The target is large ribosomal subunit protein uL10m (mRpL10) from Drosophila melanogaster.

Target sequence: RGKINIQRPKAPHYERARVVAVTQPKYPELPKAKSCFKTRAERTQQQQENPYNEIIAREVRNWLDHSRLVAFFHLSSITADDIFRVRVQLHKQNLHLKSYGSKIIEQAVKNTRYEAIVPLFHSNHCIVFSPDPEKTAALLRIVRRVPQMVLLGGIVEETMLSRNQLVAYAQMPGLHAVQAQLVQTLSQAPGHLIQQLQAHQNSFVQVLDVHAKNQMNEETPKST

Starting antibody Fv, with heavy (H:) and light (L:) chains each numbered sequentially: VH: QVELVQSGAEVKKPGESLKISCKGSGYSFTDYWIGWVRQAPGKGLEWMGQIYPGDSDTRYSPSFQGQVTISADKSISTAYLQWSSLKASDTAMYYCATSFYYWGEFDYWGQGTLVTVSS VL: DIALTQPASVSGSPGQSITISCTGTSSDVGGYNYVSWYQQHPGKAPKLMIYDVSNRPSGVSNRFSGSKSGNTASLTISGLQAEDEADYYCAAWDDSLSGYVFGGGTKLTVL

This is the structural model for those sequences.
């Protein structure tokens, strides 16, 4: 007990959620407990032609541009208190849990190399962003105890990874090994650095091409 | 290997100040909460508070708010529990412990620091 | 009083099963599945035995199990052994207090 509304009863959840959704600023700080979870009324309101959709899409693009780790999750039914605890724990690890409408995601990645991620957002979902790719292991440790968050895949250092690839990446040596590799690379001739950048770009294109082909194959019926 | 090593036993008089320490090693010190737990002689465990050294976020039990100061020096991976004026009722064993989660689950514990306050 | 309720003592004979209860409120034990149990031998630091109501850390015997119903969590020790004689504490985070809360402790005696 200590916050201002300890002594105030909560309004009925359904009626309060509708009033809050109508009166909130267009790009508010999302309620901590409900950032990945939306009511039917909130979904309908977000699907209307909101004049702030471009601002929100710009926010998503900014997260994508400044995050070296992005992870995509399917979100099953979860209580507001449970998702709040998860979000606070993630934030302590510099992991930022966000949820956006599929139309906004589509708008944000339009004409970018990430356009292939749009189909991942047709169901209830959330995204975790971080500037720290070494936090992949911490992310997976936290969500392992949250069965309602199902990992779909992610982006690490601009490379799209499947679920299994991201799990394997998380098991790789920590920051010490990455820092040692970076120092060793910087001590080599400039041509090695350029070659690594070009290989990274080529690897990203290959991952996108494989991802697009995999989505086509998964959408067609196949016998075992 | 995760290890928490606490400072040695203290014998003090009422009114004296005291700062005891807990040095963590074998893990990323700034990524885990360090909690302090009191156990008076013959009594149970009491959570006093905890700190997240990465950003100095500090939480106190209502029973100990204003009675002690919890701090950390991340440059030497050390957490502290501090009294400005000890009371005889502060006689107890004090443990530090780590938790990855802010809601507890203390998986590694220090050996304890016995503080005796008597006139 | 900001402690979860445990019996002061329980006892059992070697080979028996015993259960230690831990009763809180809807703001701690009843509200979430984040209940922990600690074992403490005399003169030693506590050891985490159960987390998330029923999960065992690596290295903890499968003779220890946990469960929860409503506002009451339970620790069950099967196949009781002499070395199980210790003090046992439940614990949970309490949202209304914004703090971690231990139970009062239960002394287990192995006869």

All structures and binding effects here come from computation, not from experiment.

Q: In round one, what does L:Ser96 to Tyr do in CDR-L3?

A: Predicted binding hardly moves. The model cannot place the antibody reliably with either side chain, so there are no contacts to compare. The starting design remains the baseline.

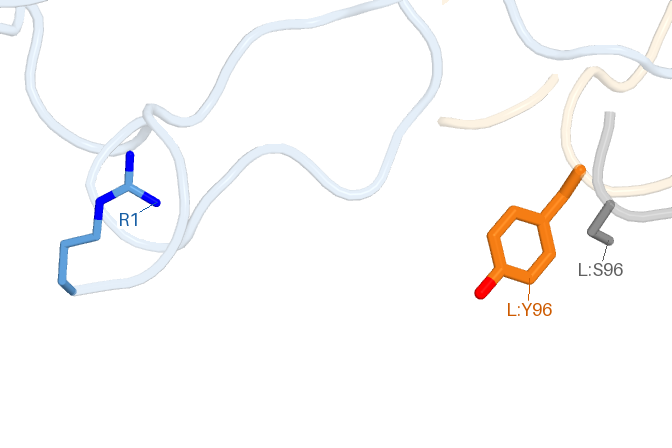
L:Ser96 to Tyr beside target Arg1, with the old side chain in gray, the new one in orange and the target in blue. These views use one predicted model apiece and draw its polar contacts as dashes; some don't hold up in repeat predictions, and the text doesn't count them.

Q: What about H:Thr98 to Arg, at the base of CDR-H3?

A: The antibody is far more likely to bind, by the model, and this becomes the baseline. It now settles into a defined position, yet the arginine makes no lasting contact with the target. It may act indirectly by shaping CDR-H3, though the contacts cannot confirm that.

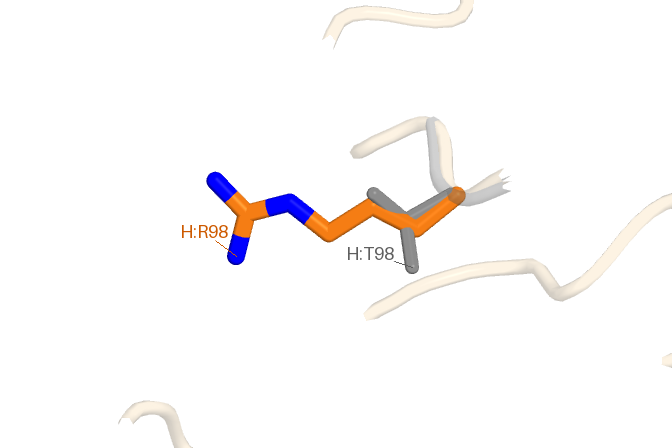
H:Thr98 to Arg, with the old binder laid onto the new pose and no target residue near enough to draw.

Q: How does CDR-L3 respond to L:Trp93 to Tyr, L:Ser96 to Tyr and L:Leu97 to Ser together?

A: Predicted affinity stays about level, and the baseline stands. None of the old side chains engages the target consistently. Now L:Tyr93 hydrogen-bonds to target Gln7, the backbone of L:Tyr96 bonds to target Lys10, and L:Ser97 grazes target Lys3. Meanwhile H:Tyr101 loses its hydrogen bond to target Arg145, which may cancel these gains near the target's N-terminus.

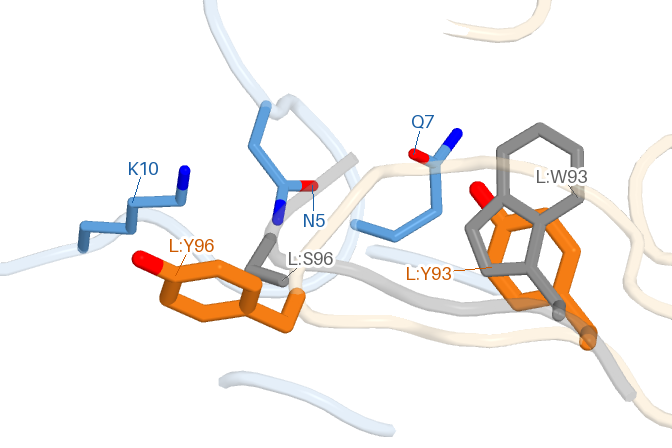
L:Ser96 to Tyr and L:Trp93 to Tyr, with target Asn5, Gln7 and Lys10.

Q: Round four tries L:Tyr32 to Gln in CDR-L1. What happens?

A: The design is predicted to bind more tightly, and the mutation is kept. The tyrosine rests against target Arg85 and hydrogen-bonds to it, whereas glutamine only brushes it. Elsewhere, H:Tyr102 gains contact with target Gln89. The local loss does not explain the improvement, but removing a bulky ring may let CDR-H3 seat better.

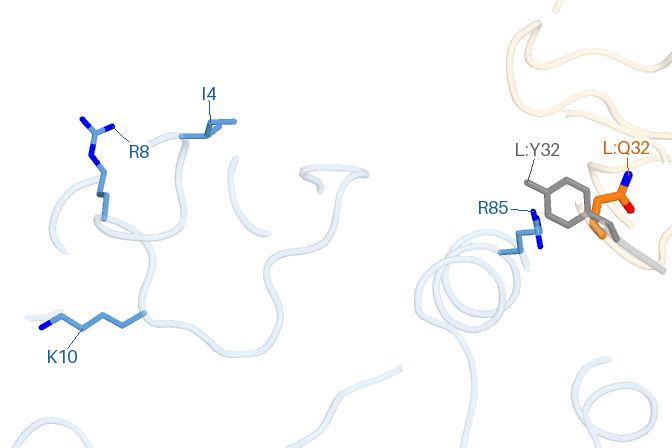
L:Tyr32 to Gln, with target Ile4, Arg8, Lys10 and Arg85.

Q: What comes of pairing H:Tyr101 to Leu in CDR-H3 with L:Ser96 to Tyr?

A: The model sees little difference, so neither is kept. Leucine preserves the tyrosine's close fit against target Gln89, Ile142 and Arg145, but lacks a hydroxyl and loses the hydrogen bonds to target Arg145 and the Arg141 backbone. A new bond from H:Trp33 to target Gln89 may compensate. L:Tyr96, like the serine before it, finds no stable partner.

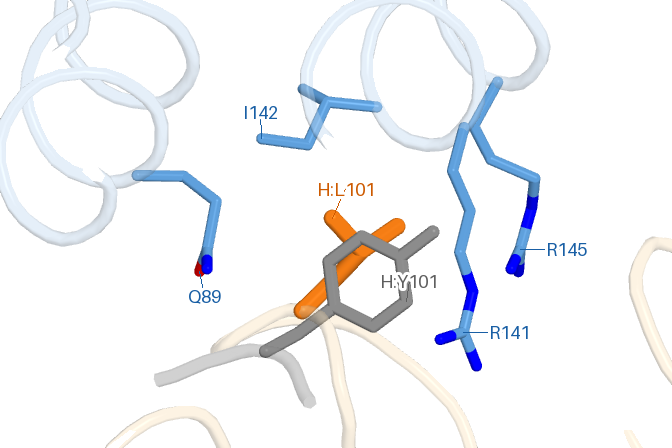
H:Tyr101 to Leu, with target Gln89, Arg141, Ile142 and Arg145.

Q: And if H:Tyr101 to Leu comes with L:Ser36 to His in CDR-L1?

A: Predicted binding is again about the same, leaving the baseline in place. Leucine makes the same trade as before, and the histidine just reaches target Arg145, where serine has no steady contact. H:Asp55 gains a salt bridge to target Arg8, while hydrogen bonds to target Lys92 and Gln93 disappear. The changes appear to balance.

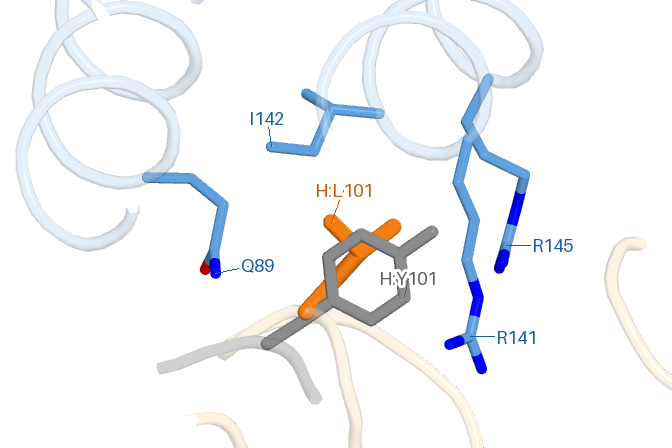
H:Tyr101 to Leu among target Gln89, Arg141, Ile142 and Arg145.

Q: Round seven combines H:Phe100 to Gln and H:Trp103 to Gln in CDR-H3 with L:Tyr34 to Trp in CDR-L1. How does it fare?

A: Predicted affinity falls sharply, and all three are dropped. In the baseline, H:Phe100 nestles among target Gln93, Ala138, Arg141 and Ile142, while H:Trp103 covers target Arg85 and Gln89. H:Gln100 holds only target Arg141, with a hydrogen bond, and H:Gln103 merely skims target Arg145. Position L:34 swaps a faint touch on target Arg85 for contact with Arg145.

The antibody also shifts and loses contacts with target Lys92. Glutamines probably cannot replace the broad nonpolar faces of those rings, although this round cannot separate the three mutations.

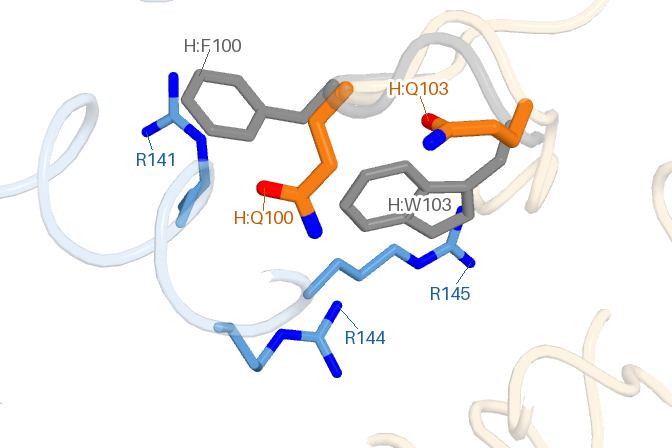
H:Phe100 to Gln and H:Trp103 to Gln near target Arg141, Arg144 and Arg145, with the old binder laid onto the new pose.

Q: What follows from H:Tyr101 to Leu and L:Ser36 to His, plus H:Tyr102 to Gln in CDR-H3?

A: The modelled interface deteriorates, and the baseline is unchanged. H:Tyr102 lies against target Val88 and Gln89; glutamine bonds to Gln89 but gives up the valine. The pose moves, carrying H:Leu101 to target Gln93, Arg141 and Ile142, and L:His36 has no regular partner. Because the other two mutations were neutral together in round six, the glutamine is the likely cause, perhaps through lost hydrophobic contact.

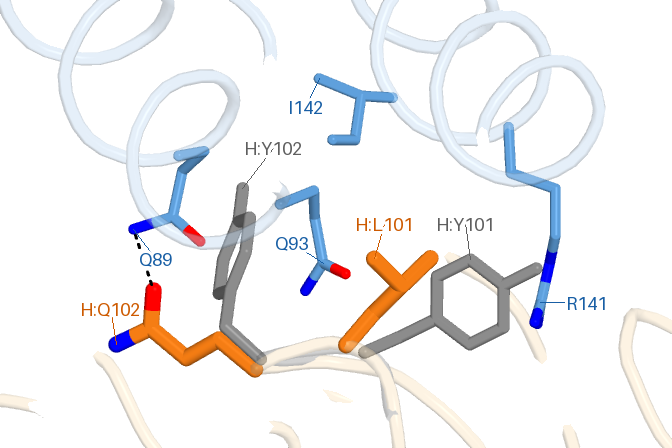
H:Tyr101 to Leu and H:Tyr102 to Gln near target Gln89, Gln93, Arg141 and Ile142, with the old binder overlaid on the new pose.

Q: What do L:Ala92 to Ser and L:Ser98 to Asp do in CDR-L3?

A: The pair is predicted to impair binding and is discarded. Position L:92 has no steady target contact either way. L:Asp98 goes where the serine does not, forming a salt bridge with target Arg8 and a hydrogen bond with target Asn5. However, the antibody moves and H:Tyr102 loses its snug fit against target Gln89. Reaching toward the N-terminus may come at the expense of the helical site.

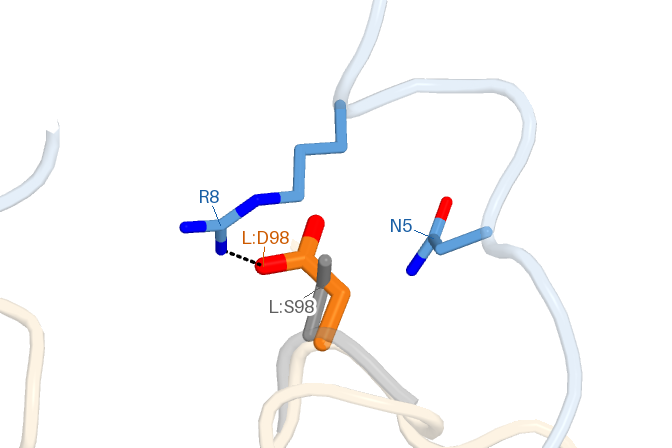
L:Ser98 to Asp near target Asn5 and Arg8, with the old binder overlaid on the new pose.

Q: Round ten brings together H:Tyr101 to Leu, L:Trp93 to Tyr and L:Leu97 to Ser. What is the result?

A: Predicted affinity rises, and all three join the baseline. Leucine again sheds the tyrosine's hydrogen bonds while staying against target Gln89, Ile142 and Arg145. L:Tyr93 leans on target Arg85, which the tryptophan does not, and position L:97 remains unengaged.

In the adjusted pose, H:Trp103 reaches target Val86, H:Trp33 bonds to target Gln89 and L:Tyr34 bonds to the backbone of target Arg145. These gains seem to outweigh losses such as the salt bridge from H:Asp31 to target Lys135. Each mutation has appeared in a neutral round, so the benefit may depend on context, and none earns the credit alone.

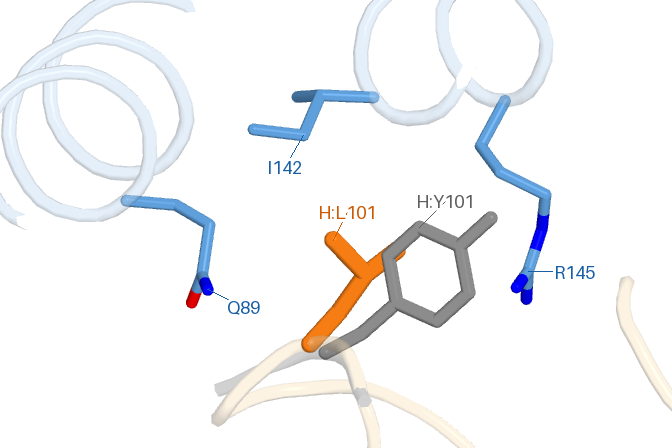
H:Tyr101 to Leu near target Gln89, Ile142 and Arg145, with the old binder laid onto the new pose.

Q: What happens with the reversal L:Gln32 to Tyr, alongside L:Asp94 to Thr in CDR-L3?

A: This version is predicted to bind more weakly and is set aside. Where glutamine only grazes target Asp82 and Arg85, tyrosine presses on Asp82 and hydrogen-bonds to it. Neither residue at L:94 holds the target. The pose shifts and H:Tyr102 leaves target Val88, which may cost more than the new bond provides.

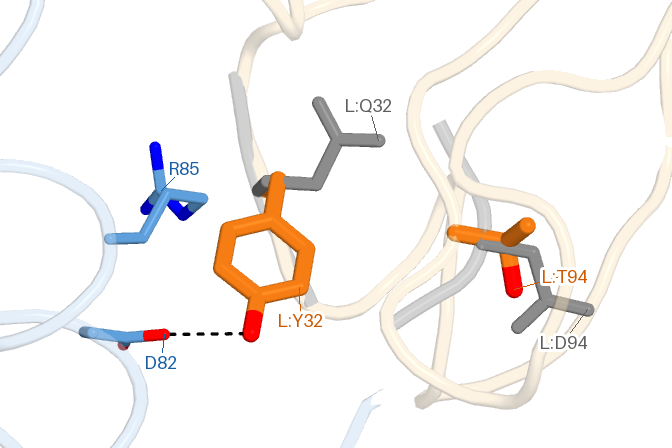
L:Gln32 to Tyr and L:Asp94 to Thr near target Asp82 and Arg85, with the old binder overlaid on the new pose.

Q: How does H:Glu105 to Asp, in CDR-H3, compare with the baseline?

A: By the model it is less likely to bind, so glutamate stays. Both acids form a salt bridge with target Arg145, and the variant even adds hydrogen bonds elsewhere, to target Gln7 and Arg85. The contacts do not explain the decline. Glutamate's extra methylene might allow a more comfortable bridge geometry.

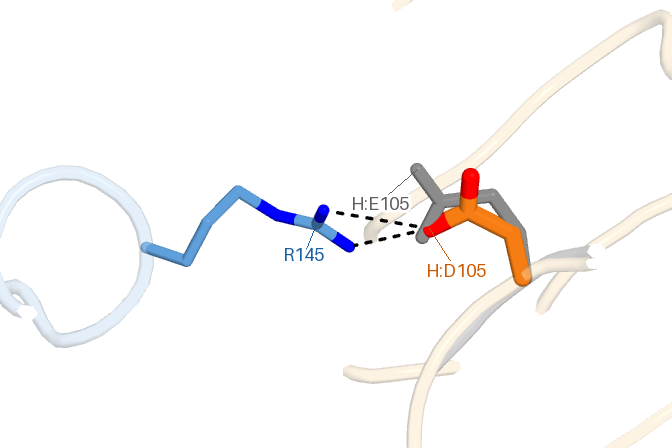
H:Glu105 to Asp near target Arg145, with the old binder laid onto the new pose.

Q: What if L:Gln32 to Tyr is paired with L:Ser96 to Tyr?

A: Computed affinity drops, and neither mutation is carried forward. L:Tyr32 replaces glutamine's faint contacts with hydrogen bonds to target Lys10, Asp82 and Arg85, and the previously unengaged L:96 meets target Pro9. Yet the antibody moves, parting H:Tyr102 from target Val88 and L:Tyr51 from target Arg145. Added polar contacts apparently do not repay that lost packing.

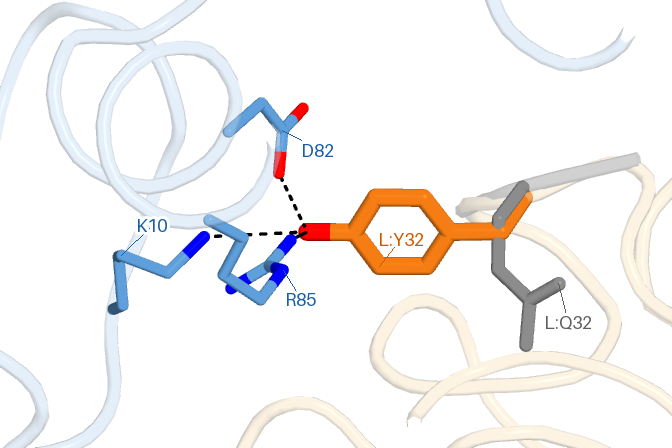
L:Gln32 to Tyr near target Lys10, Asp82 and Arg85, with the old binder overlaid on the new pose.

Q: What is the combined effect of H:Glu105 to Asp, L:Gln32 to Tyr and, in CDR-L3, L:Asp95 to Ser?

A: The modelled interface deteriorates slightly, so the baseline holds. H:Asp105 keeps the bridge to target Arg145, and L:Tyr32 again bonds to target Asp82. Serine at L:95 gives up a salt bridge with target Arg85 but also removes a negative charge next to target Asp81. That relief might soften the loss, though it is not tested alone. As the pose shifts, H:Tyr102 and H:Trp103 lose target Val88 and Val86, respectively.

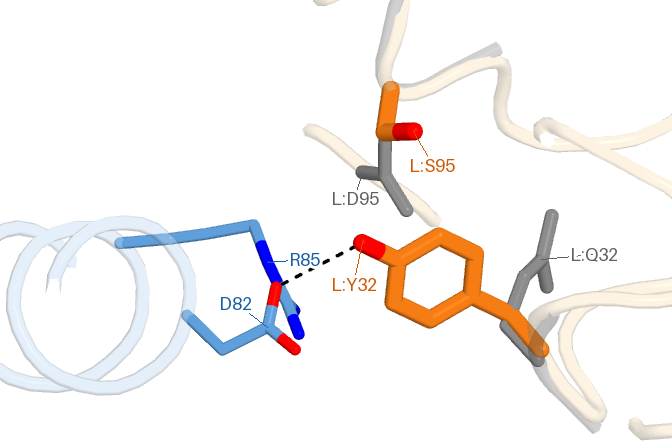
L:Gln32 to Tyr and L:Asp95 to Ser near target Asp82 and Arg85, with the old binder laid onto the new pose.

The best design overall comes from round ten, carrying H:Thr98 to Arg, H:Tyr101 to Leu, L:Tyr32 to Gln, L:Trp93 to Tyr and L:Leu97 to Ser. The model places it confidently and finds it far more likely to bind than the start.

Final sequence: VH: QVELVQSGAEVKKPGESLKISCKGSGYSFTDYWIGWVRQAPGKGLEWMGQIYPGDSDTRYSPSFQGQVTISADKSISTAYLQWSSLKASDTAMYYCARSFLYWGEFDYWGQGTLVTVSS VL: DIALTQPASVSGSPGQSITISCTGTSSDVGGQNYVSWYQQHPGKAPKLMIYDVSNRPSGVSNRFSGSKSGNTASLTISGLQAEDEADYYCAAYDDSSSGYVFGGGTKLTVL

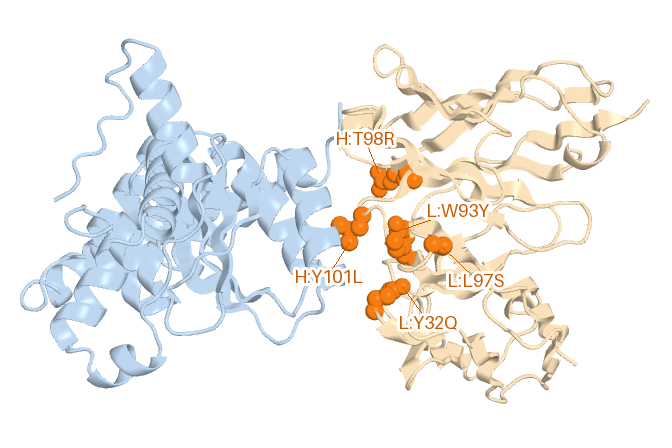
The whole final complex, with the target in pale blue, the binder in pale orange and side chains that differ from the start as orange spheres.

The predictions favor a binder that lays large nonpolar side chains across the target's helices, around Arg85 to Gln93 and Arg141 to Arg145. CDR-H3 supplies them: H:Phe100 and H:Leu101 meet target Ile142, H:Tyr102 meets target Val88, and H:Trp103 meets target Val86. The loop's backbone and H:Trp33 hydrogen-bond to target Gln89. Arginine at H:98 is strongly favored over threonine, apparently as indirect support.

Around that core, the modelled interface pairs the target's basic residues with acids and aromatic rings. Target Lys92 takes H:Asp55, H:Asp57, H:Trp33 and H:Tyr52. Target Arg145 takes L:Asp52, L:Tyr51 and H:Glu105, where glutamate is preferred to aspartate. Target Arg85 takes L:Asp95 and L:Tyr93, and target Arg141 takes H:Tyr32.

The predictions argue against swapping the rings at H:100, H:102 and H:103 for glutamine, though these were only changed in combinations, and they prefer glutamine to tyrosine at L:32. They also give little reason to chase the target's N-terminal residues, or to add hydrogen bonds at the edge if CDR-H3 loses its packing in return.